# Reading Mutations in an Antibody Against a GGDEF Domain

The surface this antibody Fv covers is a patch of helices, strands and loops on a GGDEF domain-containing protein from an unclassified Marinobacter. All structures and binding effects here are computed, and none has been measured.

Target sequence: MLKVRNGKSQERLVFVLRDDSARRRENERLSWEASHDPLTQLLNRRAFGLGLDKALLEAGQNKVATVMCLIDLDHFKPVNDKGGHLTGDELLRRLADLLRQTVRQSDTVARLGGDEFGILLPSCGMECAEALAERIRAGIEVLVVEHEGEDYSVTASIGLAQINPTDTSTKAIMARADEGSYLAKGRGRNQVVLMSGA

Starting antibody: VH: EVKLVESGGGLVKPGGSLKLSCAASGFTFSDYWMSWVRQSPEKRLEWVAEVNQDGSDKYYPDTVTGRFTISRDNAKNILYLEMSSLRSEDTAMYYCTRNKRPDSDGSYFGYWGQGTLVTVSA VL: DILLTQSPASLSASVGETVTITCRASENVGNKVAWYQQKQGKSPQLLVYNGFYDAEGVPSRFSGSGSDTQFSLKINTLQPEDFGTYYCQHFYDYPTTFGGGTKLEIK

H: and L: mark the antibody's heavy and light chains, each numbered sequentially, and unprefixed residues belong to the target. Each mutant is compared with the parent, the best design so far. The starting antibody has no reliably modelled binding position.

## Mutant 1

Does the H:Lys100His/H:Asp103Gly mutant lose affinity for the target? Yes, a loss is predicted. Both mutations remove charges from CDR-H3, but neither parent nor mutant docks convincingly, so contacts offer no explanation.

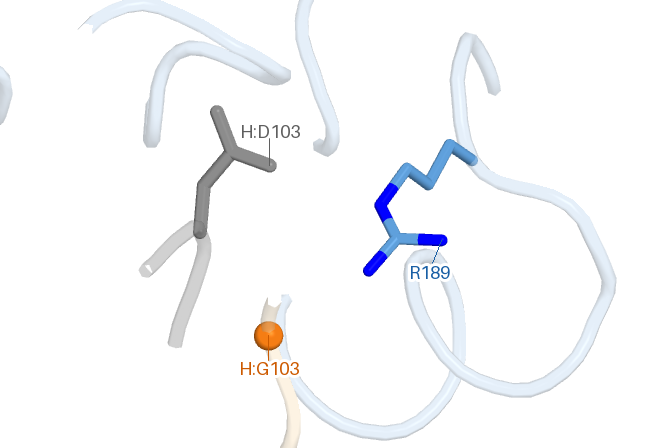
H:Asp103Gly near Arg189, with the parent overlaid on the mutant's pose, the old side chain gray, the new orange and the target blue. Only one of the repeated predictions is pictured each time, with dashes for its possible hydrogen bonds; a bond that most other predictions lack is treated as absent in the text.

## Mutant 2

Suppose H:Asp31Met/H:Lys100Asp were present. Would the antibody become a poorer binder? Yes, it is predicted to. CDR-H1 loses an acid and a CDR-H3 charge reverses, but the placement remains too uncertain to interpret.

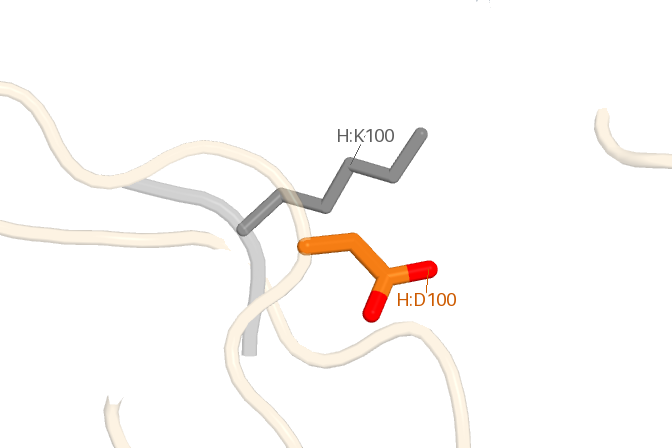
H:Lys100Asp, with the parent overlaid on the mutant's pose and no target residue close enough to draw.

## Mutant 3

Might L:Gly30Met/L:Asp54Glu be expected to bind more poorly? No; it should bind far better, and it becomes the parent.

A well-defined complex appears. In CDR-L1, L:Met30 lies against Phe76, Gly114 and Asp115, supplying nonpolar surface that glycine lacks. In CDR-L2, the longer acid L:Glu54 forms a salt bridge with Lys171. Either or both may drive the gain.

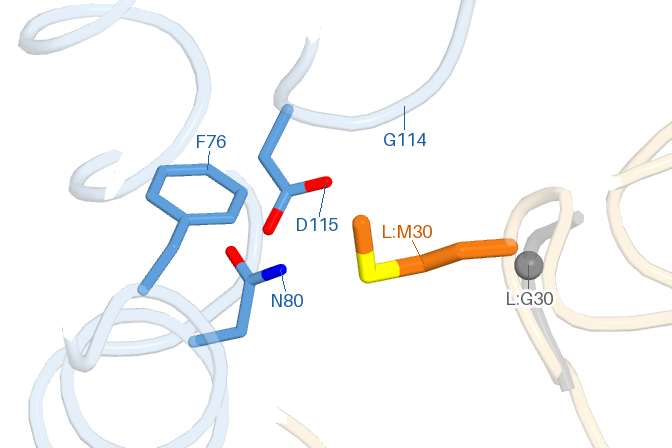
L:Gly30Met with Phe76, Asn80, Gly114 and Asp115.

## Mutant 4

Is the effect of L:Phe52Trp/L:Tyr53Met on affinity enhancing, neutral or detrimental? Enhancing, by prediction, and both mutations are kept.

In CDR-L2, L:Trp52 retains phenylalanine's contacts with Arg45 and Leu112, leaves Gly113, and hydrogen-bonds to the Leu112 backbone. Its ring NH, which phenylalanine lacks, plausibly helps. L:Met53 touches only Met174, giving up tyrosine's Leu112 contact and Glu116 hydrogen bond.

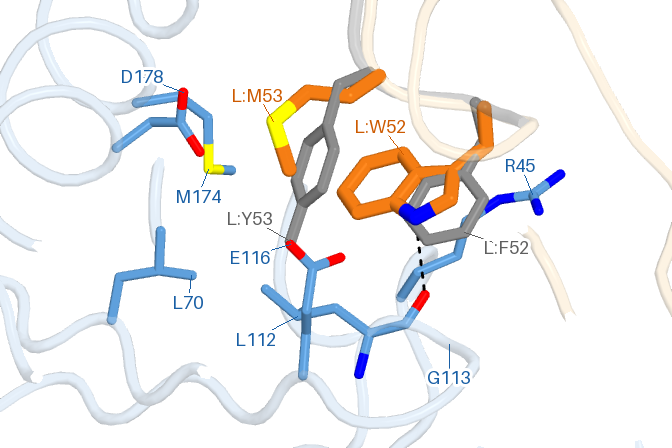
L:Phe52Trp/L:Tyr53Met with Arg45, Leu112, Glu116 and Met174.

## Mutant 5

Does H:Pro102Met/L:Asn28Tyr make a better or a worse binder? Neither; predicted binding stays comparable, and the parent stands.

In CDR-H3, H:Met102 trades proline's faint Lys185 contact for Asp72. In CDR-L1, L:Tyr28 rests against His85, which asparagine only grazes. The extra contact brings no evident benefit.

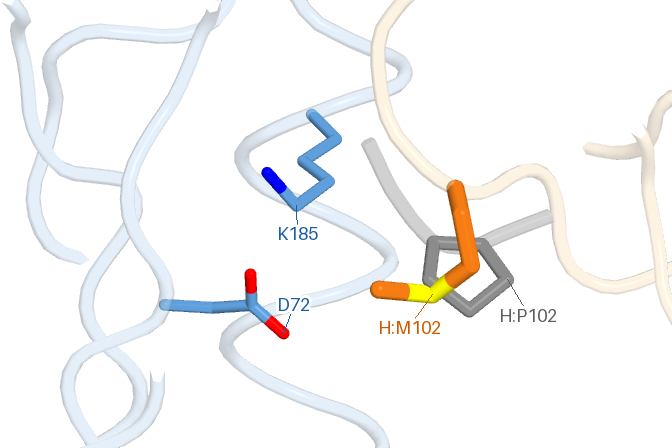
H:Pro102Met with Asp72 and Lys185.

## Mutant 6

Does L:Tyr49Arg/L:Tyr92Phe cost affinity? Yes, the modelled affinity falls.

At framework position L:49, tyrosine's contact with Asp178 gives way to salt bridges with Glu116 and Asp178. In CDR-L3, L:Phe92 still touches Lys77. However, L:Glu54 loses its bridge to Lys171, which may outweigh the new pairs.

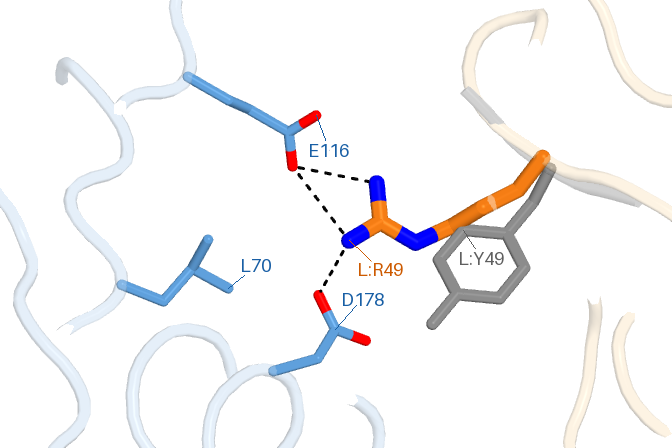
L:Tyr49Arg with Leu70, Glu116 and Asp178.

## Mutant 7

Suppose the antibody carried L:Trp52Phe/L:Glu56Phe. Would it be a poorer binder? Yes, a far poorer one in the prediction.

L:Phe52 still meets Arg45 and Leu112 but cannot make tryptophan's backbone hydrogen bond, a plausible cost. L:Phe56, also in CDR-L2, lies against Ala172, which glutamate only brushes. Hydrogen bonds gained by H:Asp103 and L:Tyr49 apparently do not compensate.

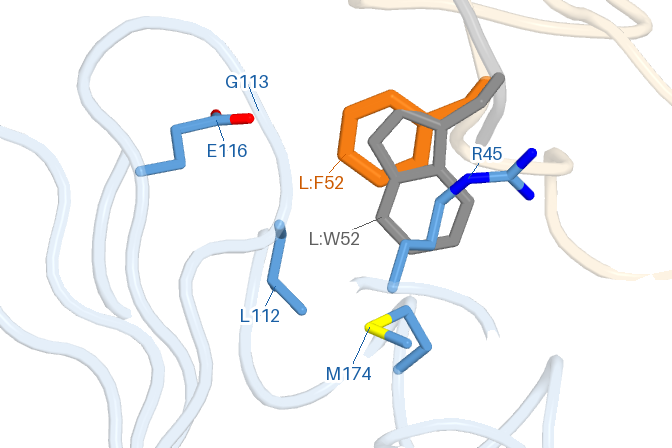
L:Trp52Phe with Arg45, Leu112, Gly113, Glu116 and Met174.

## Mutant 8

Might H:Asn99Tyr/L:Asn50Gln bind more poorly? Yes, much poorer binding is expected.

In the parent, H:Asn99 in CDR-H3 hydrogen-bonds through its backbone to Tyr182, and L:Asn50 in CDR-L2 hydrogen-bonds to Glu116. The mutant has no dependable placement, perhaps because one or both larger side chains fit badly.

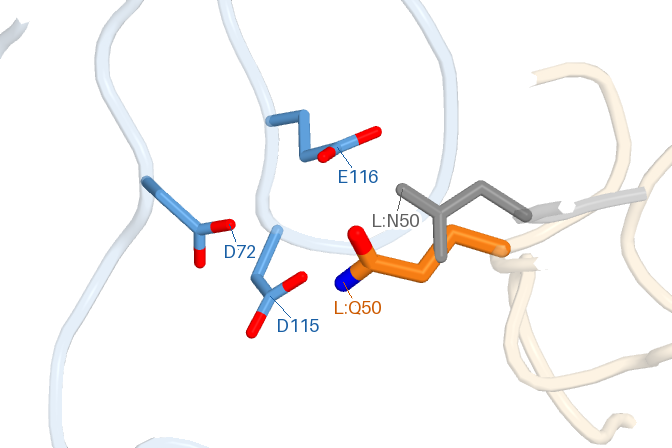
L:Asn50Gln with Asp72, Asp115 and Glu116.

## Mutant 9

How would you classify H:Pro102Ile/L:Tyr49Asn: enhancing, neutral or detrimental? Detrimental to predicted affinity.

H:Ile102 only skims Asp72 and Lys185, while the short L:Asn49 loses tyrosine's hold on Asp178. Nearby, L:Asn50 loses its Glu116 bond, L:Trp52 switches its hydrogen bond from Leu112 to Glu116, and L:Met53 moves from Met174 to Asp178. L:Tyr49 may help position CDR-L2.

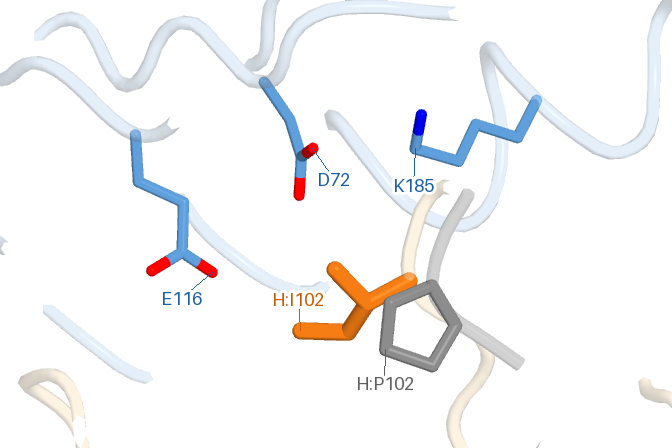
H:Pro102Ile with Asp72, Glu116 and Lys185.

## Mutant 10

Would H:Tyr32Lys/H:Lys100Gly give a better or a worse binder? A better one is predicted, and it becomes the parent.

In CDR-H1, H:Lys32 replaces tyrosine's hydrogen bond to Glu179 with a salt bridge and still touches Tyr182. H:Gly100 surrenders lysine's bridges to Asp178 and Glu179 but makes a backbone hydrogen bond to Tyr182. Neighboring H:Arg101 gains bridges to Asp72 and Glu116, and H:Asp103 leaves the like-charged Asp74. Glycine's flexibility may let CDR-H3 place its charges better, though neither mutation is tested alone.

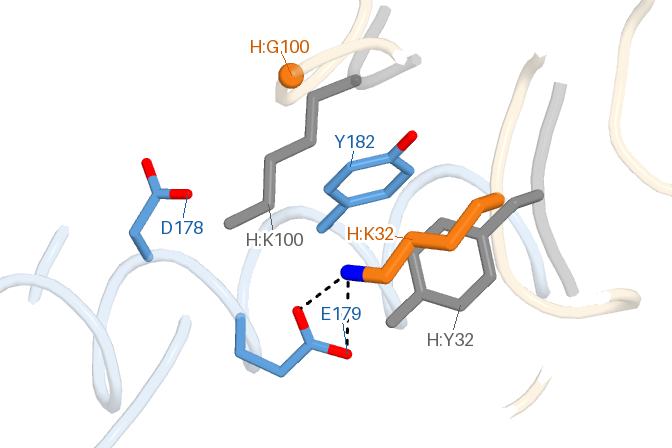
H:Tyr32Lys/H:Lys100Gly with Asp178, Glu179 and Tyr182.

## Mutant 11

Does the H:Lys32Phe/H:Gly100Pro mutant lose affinity? Yes, a large loss is computed.

No credible complex remains. Phenylalanine cannot form the Glu179 salt bridge, and proline, rigid and lacking a backbone NH, may disrupt the loop's bond to Tyr182.

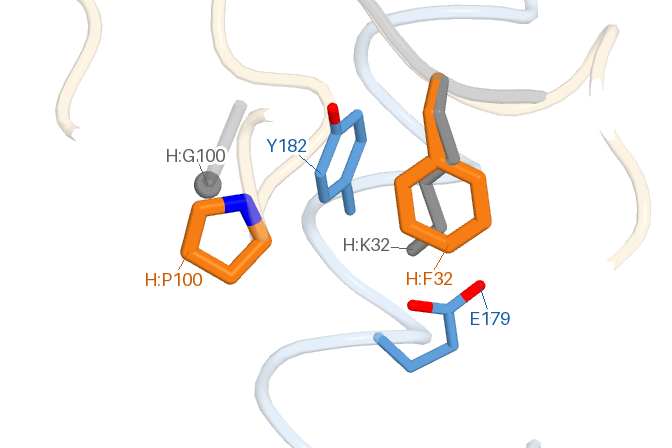
H:Lys32Phe/H:Gly100Pro overlaid on the parent's pose, with Glu179 and Tyr182.

## Mutant 12

Suppose H:Ser104Asp/L:Asn28Leu were introduced. Would binding suffer? Yes, severely, according to the model.

The parent's H:Ser104 touches Lys77 and its L:Asn28 touches His85, but the mutant cannot be placed reliably. An acid might seem to suit Lys77, yet it makes three consecutive aspartates in CDR-H3, facing a largely acidic patch. Leucine may share the blame.

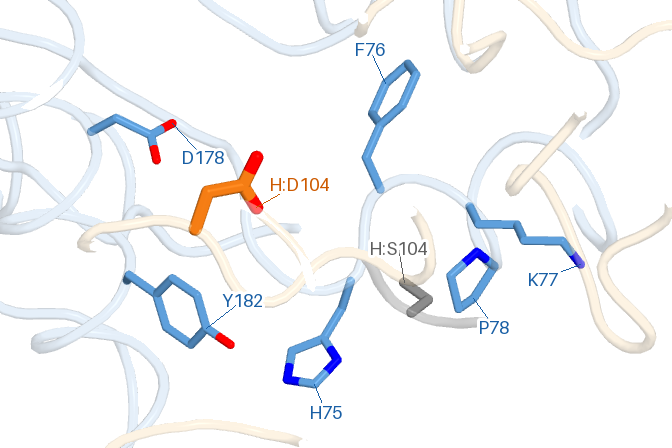
H:Ser104Asp overlaid on the parent's pose, with His75, Phe76, Lys77 and Pro78.

## Mutant 13

Should H:Asn99Val/L:Asn31Ile be expected to bind more poorly? Yes, far more poorly.

H:Val99 keeps the backbone bond to Tyr182, but H:Gly100 loses its own, and H:Arg101 leaves Ser181 and Lys185, suggesting a shifted loop. In CDR-L1, L:Ile31 still touches Gly113 and Gly114, but its nonpolar side chain cannot reproduce asparagine's hydrogen bond to the Gly113 backbone.

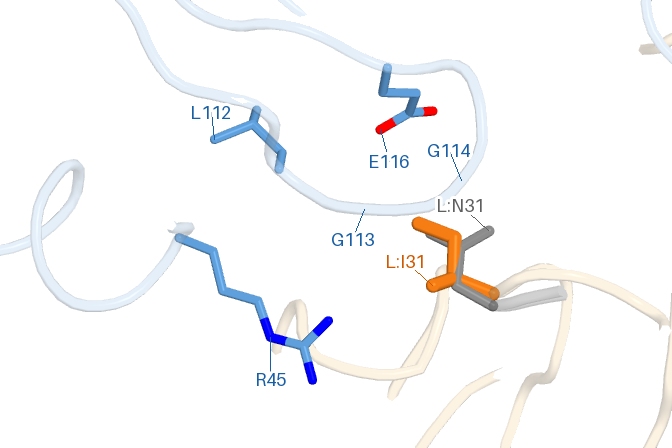
L:Asn31Ile with Arg45, Leu112, Gly113 and Gly114.

## Mutant 14

Is H:Arg101Gly/H:Ser104Glu enhancing, neutral or detrimental? Strongly detrimental, as computed.

The parent's H:Arg101 bridges Asp72, Glu116 and Asp178 and lies along Ser181, Tyr182 and Lys185. Removing it while adding an acid at H:104, beside Lys77, leaves no trustworthy pose, probably because the loop becomes too negative for this surface.

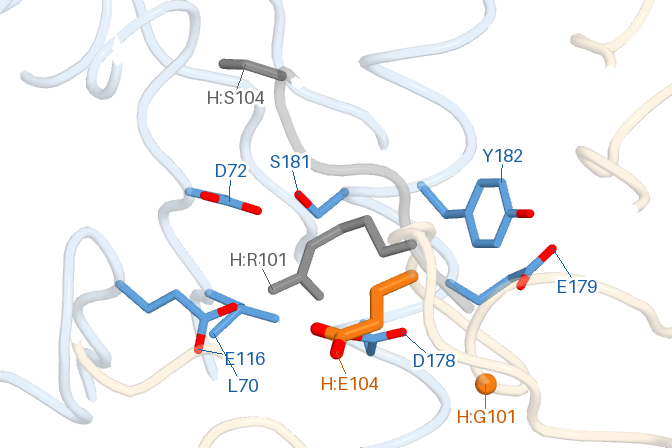
H:Arg101Gly/H:Ser104Glu overlaid on the parent's pose, with Asp72, Glu116, Asp178 and Tyr182.

## Mutant 15

Does H:Asn99Ile/H:Arg101Tyr turn the antibody into a better or a worse binder? A much worse one, the prediction says.

H:Tyr101 hydrogen-bonds to Asp72 and touches Lys185, but a neutral ring cannot replace arginine's salt bridges. H:Ile99 keeps its backbone bond to Tyr182 while H:Gly100 loses its bond, as with valine at H:99.

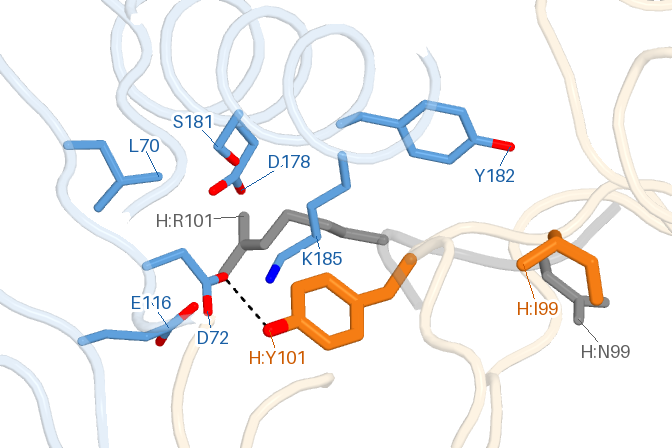
H:Asn99Ile/H:Arg101Tyr with Asp72, Glu116, Asp178, Tyr182 and Lys185.

## Mutant 16

Is affinity lost with H:Gln53Arg/H:Pro102Ala? Yes, predicted affinity drops sharply.

In CDR-H2, H:Arg53 hydrogen-bonds to the backbones of Tyr182 and Gly186, residues glutamine hardly reaches. H:Ala102 keeps proline's Tyr182 contact. Yet H:Gly100 loses its Tyr182 bond and H:Arg101 its Glu116 bridge, so either mutation may displace CDR-H3.

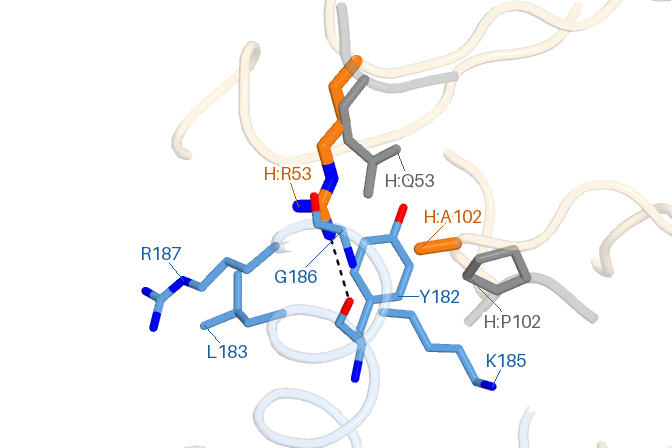
H:Gln53Arg/H:Pro102Ala with Tyr182, Lys185 and Gly186.

## Mutant 17

Suppose L:Met30Gly/L:Trp52Phe were present. Would this be a poorer binder? Yes, poorer binding is predicted.

L:Gly30 loses methionine's contacts with Phe76, Gly114 and Asp115, and L:Phe52 keeps Arg45 but loses Leu112. L:Asn31 also lets go of Gly113. Together, the smaller side chains seem to loosen the light chain's grip.

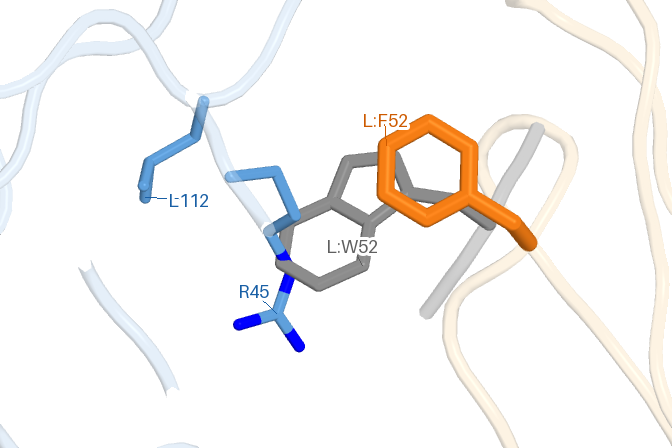
L:Trp52Phe with Arg45 and Leu112.

## What the target wants from a binder

The best design is mutant 10, carrying H:Tyr32Lys/H:Lys100Gly and L:Gly30Met/L:Phe52Trp/L:Tyr53Met/L:Asp54Glu. It is predicted to bind far better than the starting antibody, with a confidently modelled interface.

Final antibody: VH: EVKLVESGGGLVKPGGSLKLSCAASGFTFSDKWMSWVRQSPEKRLEWVAEVNQDGSDKYYPDTVTGRFTISRDNAKNILYLEMSSLRSEDTAMYYCTRNGRPDSDGSYFGYWGQGTLVTVSA VL: DILLTQSPASLSASVGETVTITCRASENVMNKVAWYQQKQGKSPQLLVYNGWMEAEGVPSRFSGSGSDTQFSLKINTLQPEDFGTYYCQHFYDYPTTFGGGTKLEIK

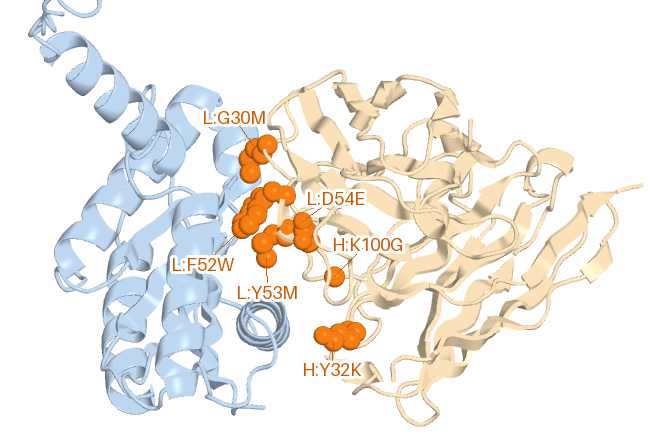
The final complex, with the target pale blue, the antibody pale orange and side chains that differ from the start as orange spheres.

Because the mutations come in pairs, individual roles are inferences. The predictions favor well-placed charges: H:Arg101 among Asp72, Glu116 and Asp178, H:Lys32 at Glu179, and L:Lys32 at Asp115. The target's lysines take acids, with L:Glu54 at Lys171 and H:Asp105 and L:Asp93 at Lys77.

They favor a flexible H:Gly100 beside H:Asn99, both bonding to Tyr182 through the backbone. On the light chain, they favor nonpolar L:Met30 against Phe76 and L:Met53 against Met174, a large hydrogen-bonding ring at L:52 by Leu112, small amides at L:31 and L:50, and tyrosine at L:49.

They disfavor removing H:Arg101, acids at H:104, proline at H:100, branched or aromatic side chains at H:99, and new contacts that come at the expense of established ones.